The binder covers an exposed β-strand, a neighboring helix and nearby loops on a BPL/LPL catalytic domain-containing protein from Burkholderiales. It is an 87-residue minibinder whose first strand pairs with the target's strand. None of these designs has been made or assayed, so all structures and outcomes are computed.

Target sequence: MDETVLPVLRRASGGGAVLAGPWLLRATVSLPPQHLLTRGGIVAAARWFGDVHLHWLRAQGIDGAQLYEGPTTDHWACFAGRGPGEIVVDGRKIAGIAQRWGAARVTLSAGTLITPPPWPLLVRALRRAGEDVAELDDSAISAQQCLRQPVRAAAWAAALRELLLADVA

Starting binder: DEIYIIFWFFFPDDDDGDVLGLEITLKLTIDDGEIKVKGFDPKLYNDNGASIKESTPKFDDDGRLVELSLVLENEDGDDKTFTIDFN

Co-folded model of the target and the binder:
Amino acid sequence: MDETVLPVLRRASGGGAVLAGPWLLRATVSLPPQHLLTRGGIVAAARWFGDVHLHWLRAQGIDGAQLYEGPTTDHWACFAGRGPGEIVVDGRKIAGIAQRWGAARVTLSAGTLITPPPWPLLVRALRRAGEDVAELDDSAISAQQCLRQPVRAAAWAAALRELLLADVA
Amino acid sequence: DEIYIIFWFFFPDDDDGDVLGLEITLKLTIDDGEIKVKGFDPKLYNDNGASIKESTPKFDDDGRLVELSLVLENEDGDDKTFTIDFN
């Protein structure tokens, strides 16, 4: 893997680091603050966005997908931390969710692991210890690992788009 | 009352073994409880020196994007055509 073509994503809202690459499908919804889905505040918005992703992942065949309902934990790596509205499969995180609440816009963002990330590359890029690779392997899971078959990112994005379109009306 | 739905994903350039990052933005409004699509905007964000010369979406009878054809021009001025299948 050539590191010169892979950006490391760090978010201003916190939540740890992740490498952007073919393993990661990202979706963002930007809403005006008066929208019905944003009027209920941060917790309600996270629940809604997480529920959409849960339905999506189950519709794609990941029947074991569940909303994370435990305490928030921080970690230097995004997919080793846990937070509200995020999706786990057997305790391993498959989708992370973040929000940004500004005066003009509310932005809900998600990153879903489509294929296994190159955890050794992330550990090396951030100068972490080699033992951290095993921790990341244990903390996260991808759609390809769950389904034991290749996953087509474009088709998965289209399916998520349809669910988001149905709900934002 | 504008709503944006934005996706980022990568697709392979099988000829060269490279991957290209694609950002697709849908711009929507709500009129009397009905969604109206105002815009569809593809952009490269991991372009390896390429730019989009042409983009041609294909929609089914229900208005769903089912295919996107891109003509990419590399830094040498050569064109490549990619077809992304959303089915």
């Amino acid at each position: 893997m050539d590191e010169t073509v892979l950006p490391v994503l760090r978010r201003a809202s916190g939540g740890g680091a992740v490498l952007a690459g073919p393993w990661l499908l990202r979706a963002t919804v930007s809403l005006p603050p008066q929208h019905l889905l944003t009027r209920g505040g941060i917790v309600a918005a996270a629940r809604w966005f997480g529920d959409v992703h849960l339905h999506w992942l189950r519709a794609q065949g990941i029947d074991g997908a569940q909303l994370y309902e435990g305490p928030t934990t921080d970690h230097w790596a995004c997919f080793a931390g846990r937070g509200p509205g995020e999706i786990v499969v057997d305790g391993r995180k498959i989708a992370g969710i973040a929000q940004r609440w500004g005066a003009a816009r509310v932005t809900l963002s998600a990153g879903t692991l489509i294929t296994p990330p190159p955890w050794p590359l992330l550990v090396r890029a951030l100068r972490r210890a080699g033992e951290d690779v095993a921790e990341l392997d244990d903390s996260a899971i991808s759609a390809q690992q769950c389904l034991r078959q290749p996953v087509r990112a474009a088709a998965w994005a289209a399916a998520l788009r349809e669910l988001l379109l149905a709900d934002v009306a | 009352d504008e709503i944006y739905i934005i996706f980022w994903f990568f697709f392979p350039d099988d000829d060269d073994g490279d991957v290209l990052g694609l950002e697709i933005t849908l711009k929507l409004t709500i009129d009397d409880g009905e969604i109206k699509v105002k815009g569809f905007d593809p952009k490269l964000y991991n372009d390896n020196g390429a730019s989009i010369k042409e983009s041609t979406p294909k929609f089914d009878d229900d208005g769903r994007l089912v295919e996107l054809s891109l003509v990419l021009e590399n830094e040498d001025g050569d064109d490549k055509t990619f077809t992304i299948d959303f089915n």

## Serine at position 3

What does I3S do in the binder's first strand? The mutant underperforms the starting design in silico. Ile3 nestles against the target's Leu31, His35 and Val168, which serine only grazes. A small polar side chain probably leaves this largely nonpolar patch underfilled.

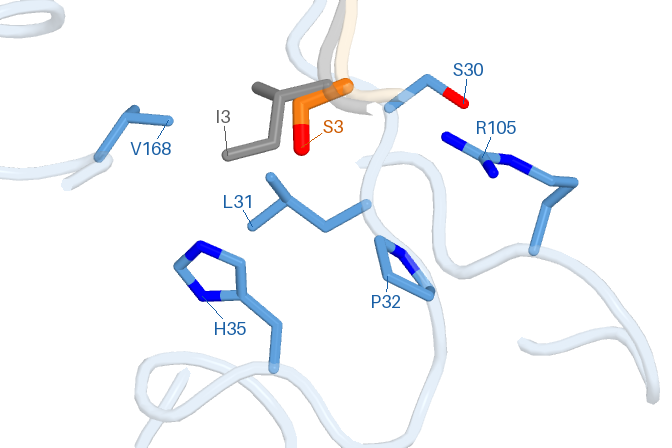
I3S near target Leu31, His35 and Val168, with the old side chain gray, the new one orange and target residues blue. Throughout, dashed lines are the polar contacts of just the one model drawn; only those that persist from model to model count as bonds in the text.

## Tryptophan at position 3

How does I3W fare? Predicted affinity is far lower. No reliable docking emerges, so the cause is uncertain, but the indole may be too bulky for isoleucine's place beside target Leu31 and His35.

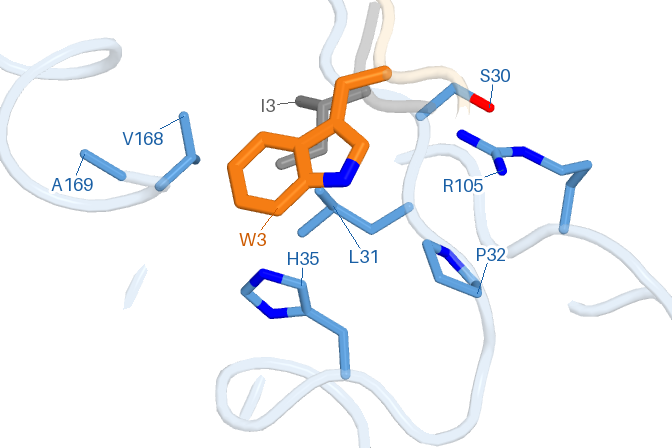
I3W near target Leu31, His35 and Val168.

## Positions 2 and 86

What about E2K with F86L? The pair is computed to be strongly unfavorable, and the binder cannot be placed reliably. Glu2 originally makes a backbone hydrogen bond to target Arg105, while Phe86 covers Ala154 and Ala158 on the target helix. Charge repulsion or reduced coverage could be responsible.

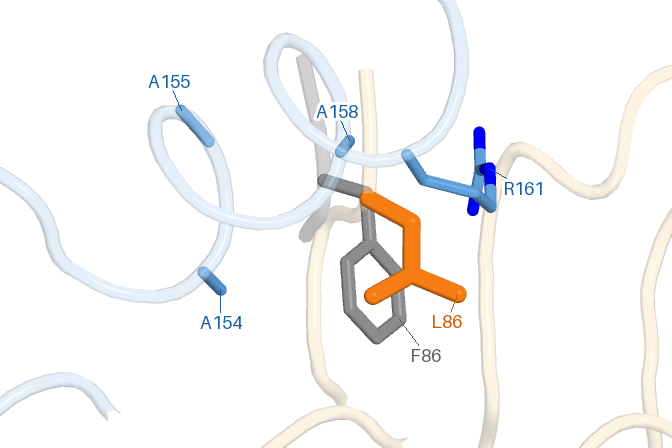
F86L overlaid on the earlier pose, near target Ala154 and Ala158.

## Positions 86 and 87

And F86L with N87E? This mutant is predicted to bind much more weakly, with no dependable pose. Besides shrinking Phe86, it changes the terminal residue, whose backbone bonds to target Arg152. The shared F86L is a suspect, though it is not isolated.

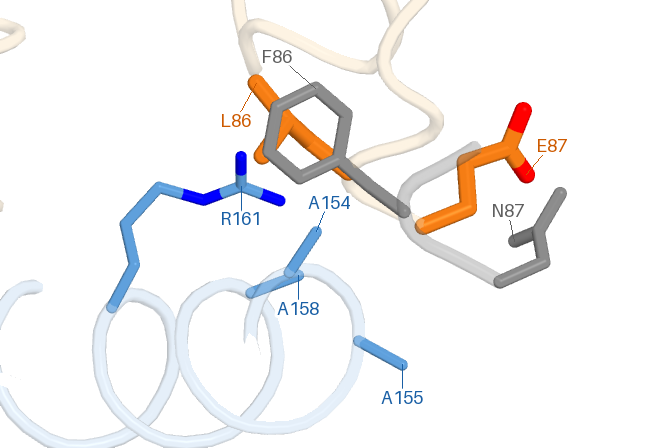
F86L and N87E, with target Ala154, Ala155, Ala158 and Arg161.

## Positions 30 and 84

What follows from I30W and I84Y? Together they are expected to hurt badly, and the docking becomes uncertain. Ile30, in the binder's second strand, meets target Ala169, while Ile84, in the sixth, skims target Ala154. Either ring might crowd the interface or disturb the binder's fold.

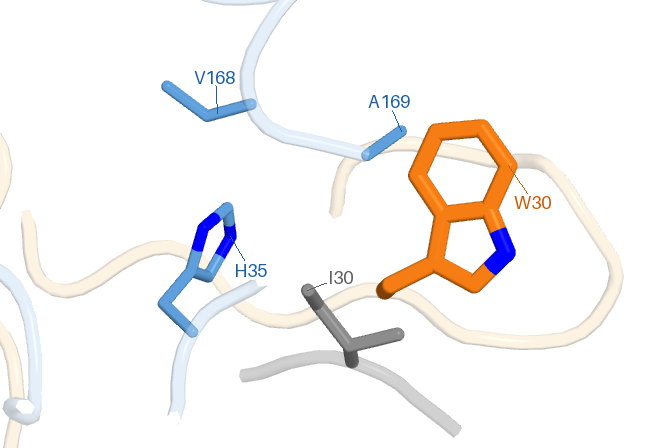
I30W overlaid on the earlier pose, near target His35, Val168 and Ala169.

## Positions 10 and 85

How do F10L and D85Q compare? Predicted affinity falls. Phe10 spans the target loop of Ala20, Gly21 and Pro22, but leucine misses Ala20. Gln85 keeps the backbone bond to target Arg152 but, being neutral, gives up aspartate's salt bridge. Either loss may matter.

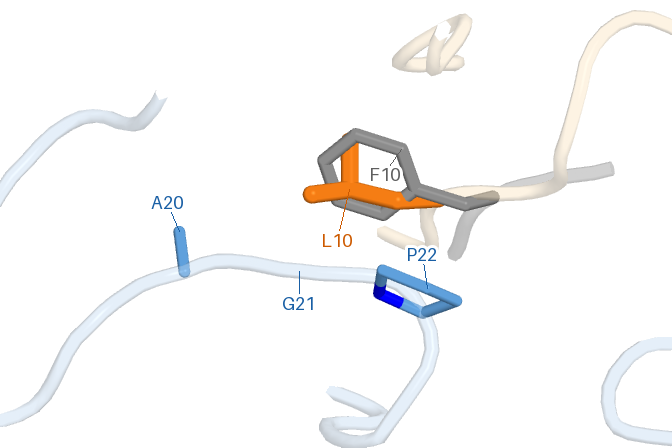
F10L beside target Ala20, Gly21 and Pro22.

## Histidine at position 9

What is the effect of F9H? It is computed to be unfavorable. Histidine retains phenylalanine's contact with target Ala154 and adds Ala153, so lost contacts do not explain this. A polar ring may suit these methyl groups less well.

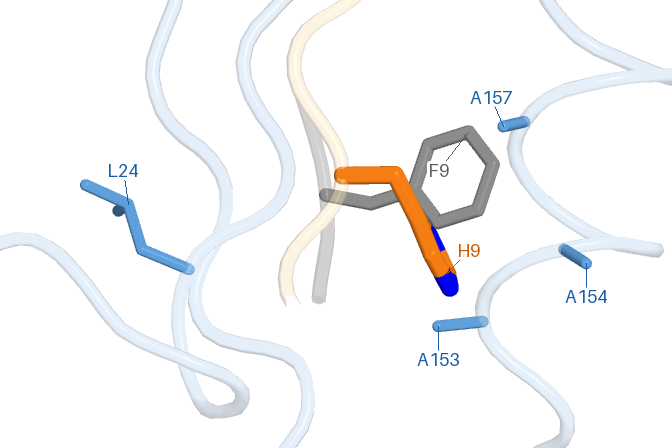
F9H near target Ala153, Ala154 and Ala157.

## Phenylalanine at position 3

Where does I3F lead? The mutant greatly underperforms in silico and finds no trustworthy pose. As with tryptophan, this suggests that the space by target Leu31, His35 and Val168 needs the right shape as well as hydrophobicity.

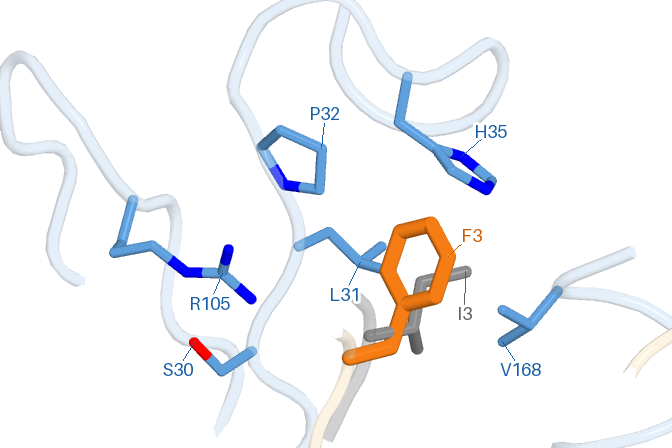
I3F near target Leu31, His35 and Val168.

## Positions 3 and 8

What happens when I3S joins W8M? Predicted affinity drops sharply, and the binder's placement is unresolved. Trp8 originally lies across target Arg26 and Thr28. Since I3S alone costs less, the flexible methionine probably adds to the damage in this combination.

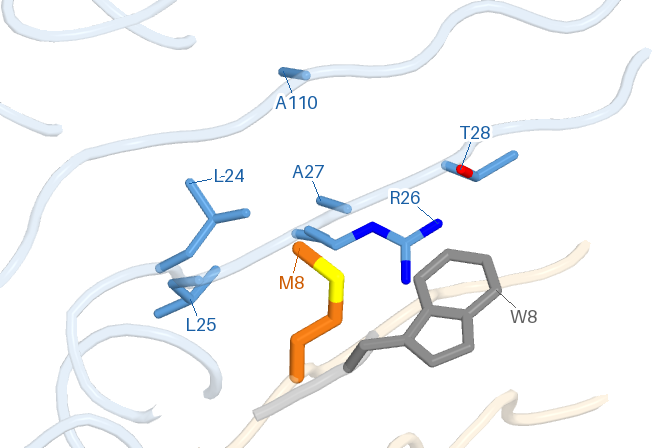
W8M overlaid on the earlier pose, near target Arg26 and Thr28.

## Tryptophan at position 87

What does N87W bring? It is expected to hurt. The backbone bond to target Arg152 survives, but the indole gains no packing of its own. Elsewhere, binder Arg64 loses its salt bridge to target Glu162, while Tyr45 and Asn46 gain packing near the target's N-terminus. These shifts offer no clear explanation.

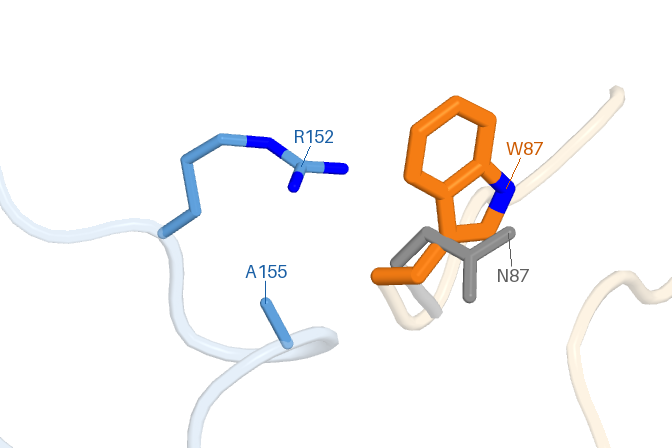
N87W near target Arg152 and Ala155.

## Glutamate at position 8

How does W8E perform? The mutant is predicted to bind more tightly and becomes the best design so far. Glutamate keeps the backbone pairing and side-chain contact with target Arg26 and adds a salt bridge to it. Complementary charge apparently outweighs losing contact with target Thr28 and Ala169, along with binder Arg64's salt bridge. Binder Phe7 and Phe9 also extend their reach on the helix.

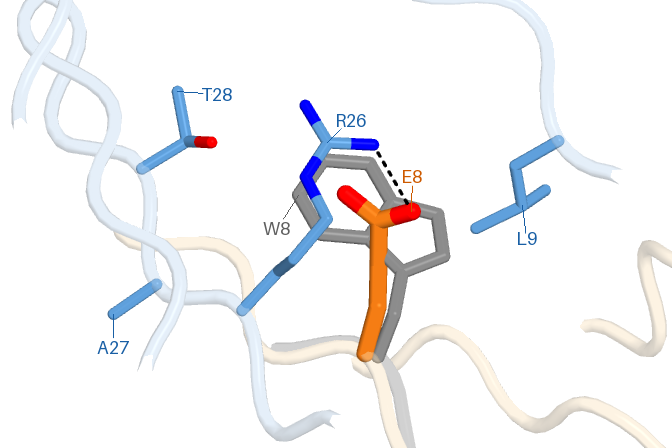
W8E near target Arg26 and Thr28.

## Positions 3 and 86

With Glu8 in place, what do I3F and F86L do? They are computed to be highly unfavorable, leaving no credible pose. Ile3 previously meets target Leu31 and His35, and Phe86 meets target Ala154 and Ala158. Given its earlier result, I3F alone could account for this.

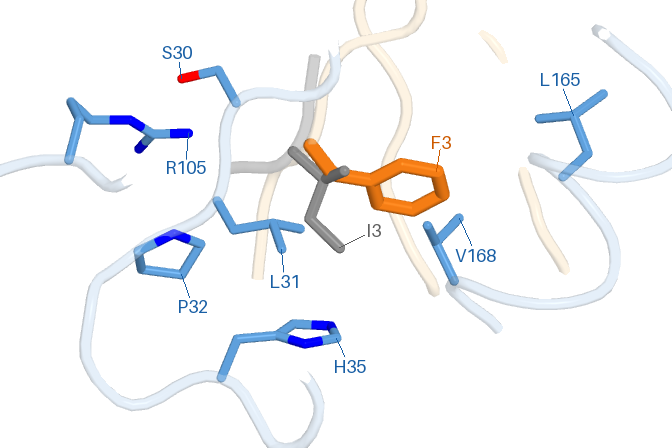
I3F overlaid on the earlier pose, near target Leu31 and His35.

## Positions 3 and 85

What about I3L with D85F? Predicted affinity is much lower. Leu3 keeps target Leu31 but exchanges His35 for Val168. Phe85 retains the backbone bond to target Arg152, but puts a nonpolar ring where an acid could complement that charge. Binder Arg64 regains its salt bridge yet approaches the like-charged target Arg161. Neither mutation can be singled out.

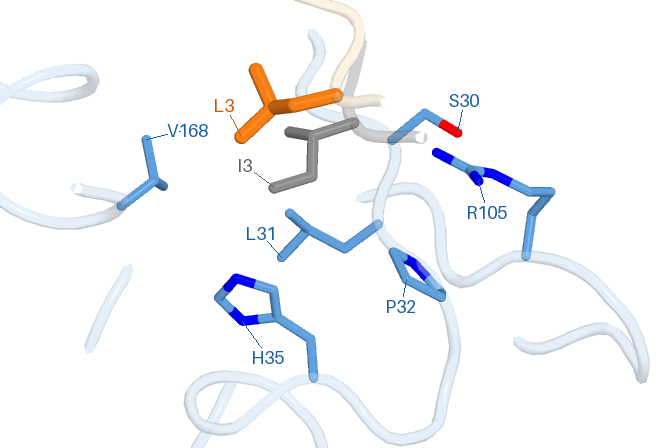
I3L near target Leu31, His35 and Val168.

## Positions 4 and 19

How does Y4F with V19A turn out? The mutant outperforms the best design so far in silico, and both mutations are carried forward. Phe4 preserves tyrosine's backbone pairing with target Ser30 and its packing against Ser30 and Arg105, so the hydroxyl seems dispensable. The smaller Ala19 only brushes target Pro22, and binder Asp13 gains contact with target Arg152. The contacts do not clearly explain the gain.

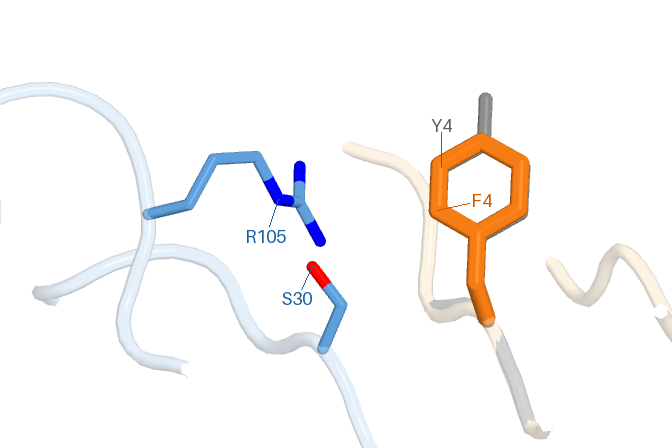
Y4F beside target Ser30 and Arg105.

## Positions 2 and 19

What comes of E2A and A19G? The mutant is predicted to bind more weakly. Ala2 keeps the backbone bond to target Arg105 but carries no complementary charge. Gly19 loses the light contact with target Pro22 and may loosen its own loop. Either could contribute.

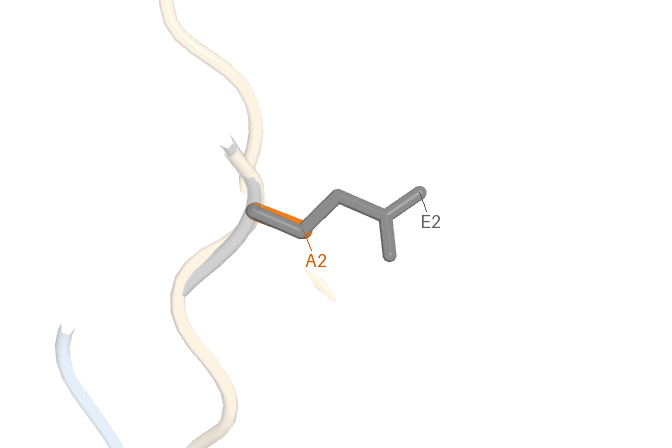
E2A, with no target residue close enough to be drawn.

## Positions 46 and 48

What do N46Y and N48Q change? They are expected to help, and this mutant becomes the best design so far. In the binder's third strand, Asn46 only grazes target Leu6, whereas tyrosine rests against Leu6 and Pro7. Loop position 48 makes no lasting contact either way. Binder Arg64 and Leu65 also recover their bonds to target Glu162 and Arg161. The ring's added nonpolar contact is a plausible cause, though it is not isolated.

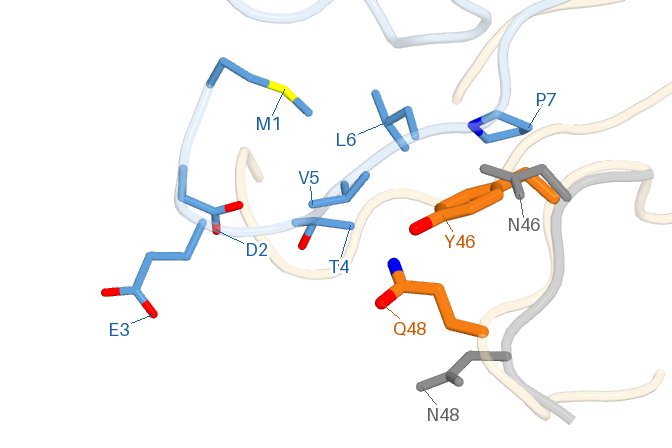
N46Y and N48Q, with target Val5, Leu6 and Pro7.

## Positions 6 and 18

How do I6T and D18E fare together? Predicted affinity is lower. Thr6 maintains the backbone pairing with target Thr28 but loses isoleucine's packing against it, and binder Ile5 trades target Leu165 for Val29. Loop residue 18 has no steady partner before or after.

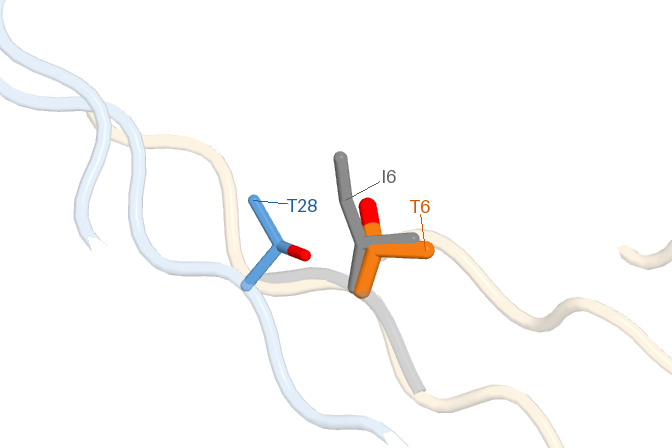
I6T beside target Thr28.

## Threonine at position 6

And I6T alone? Predicted affinity is about unchanged, and Ile6 is kept. Packing against target Thr28 and Leu165 is again lost while the backbone pairing holds, perhaps because threonine, also β-branched, suits a strand. The preceding decline therefore probably involves D18E, although contacts do not show how.

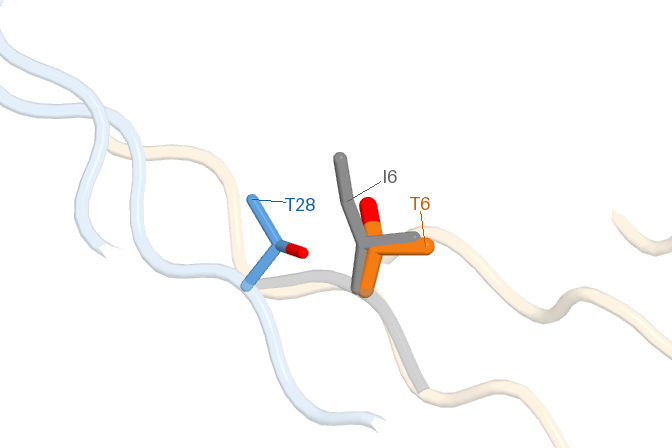
I6T on its own beside target Thr28.

## What the target wants

The best design overall carries Y4F, W8E, V19A, N46Y and N48Q. It far outperforms the starting design in silico, with a confidently modelled interface.

Final binder: DEIFIIFEFFFPDDDDGDALGLEITLKLTIDDGEIKVKGFDPKLYYDQGASIKESTPKFDDDGRLVELSLVLENEDGDDKTFTIDFN

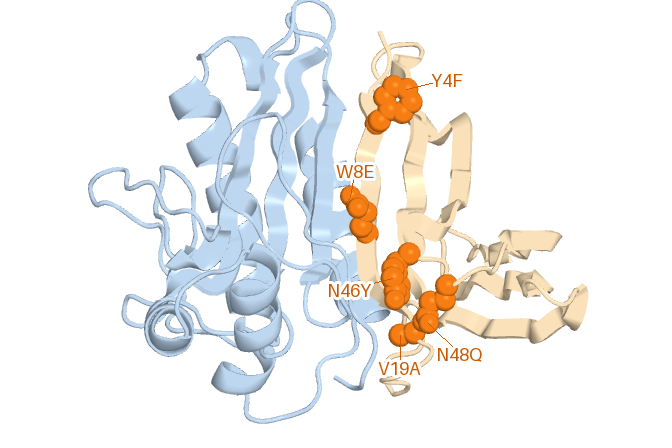
The final complex, with the target pale blue, the binder pale orange and side chains that differ from the start as orange spheres.

The predictions favor a binder strand whose positions 4, 6 and 8 pair with target Ser30, Thr28 and Arg26. Position 8 does best with glutamate facing Arg26, while position 6 tolerates threonine. Position 3 prefers isoleucine, and serine or aromatic rings there are best avoided. Nonpolar Ile5, Phe7 and Phe9 cover the target helix, with histidine disfavored at position 9.

Evidence from paired mutations is less direct. It favors phenylalanine at binder positions 4, 10 and 86, tyrosine at 46 against target Leu6 and Pro7, and acids at 2 and 85 near target Arg105 and Arg152. Tryptophan at position 87, and added bulk at 30 and 84 together, are predicted to weaken binding.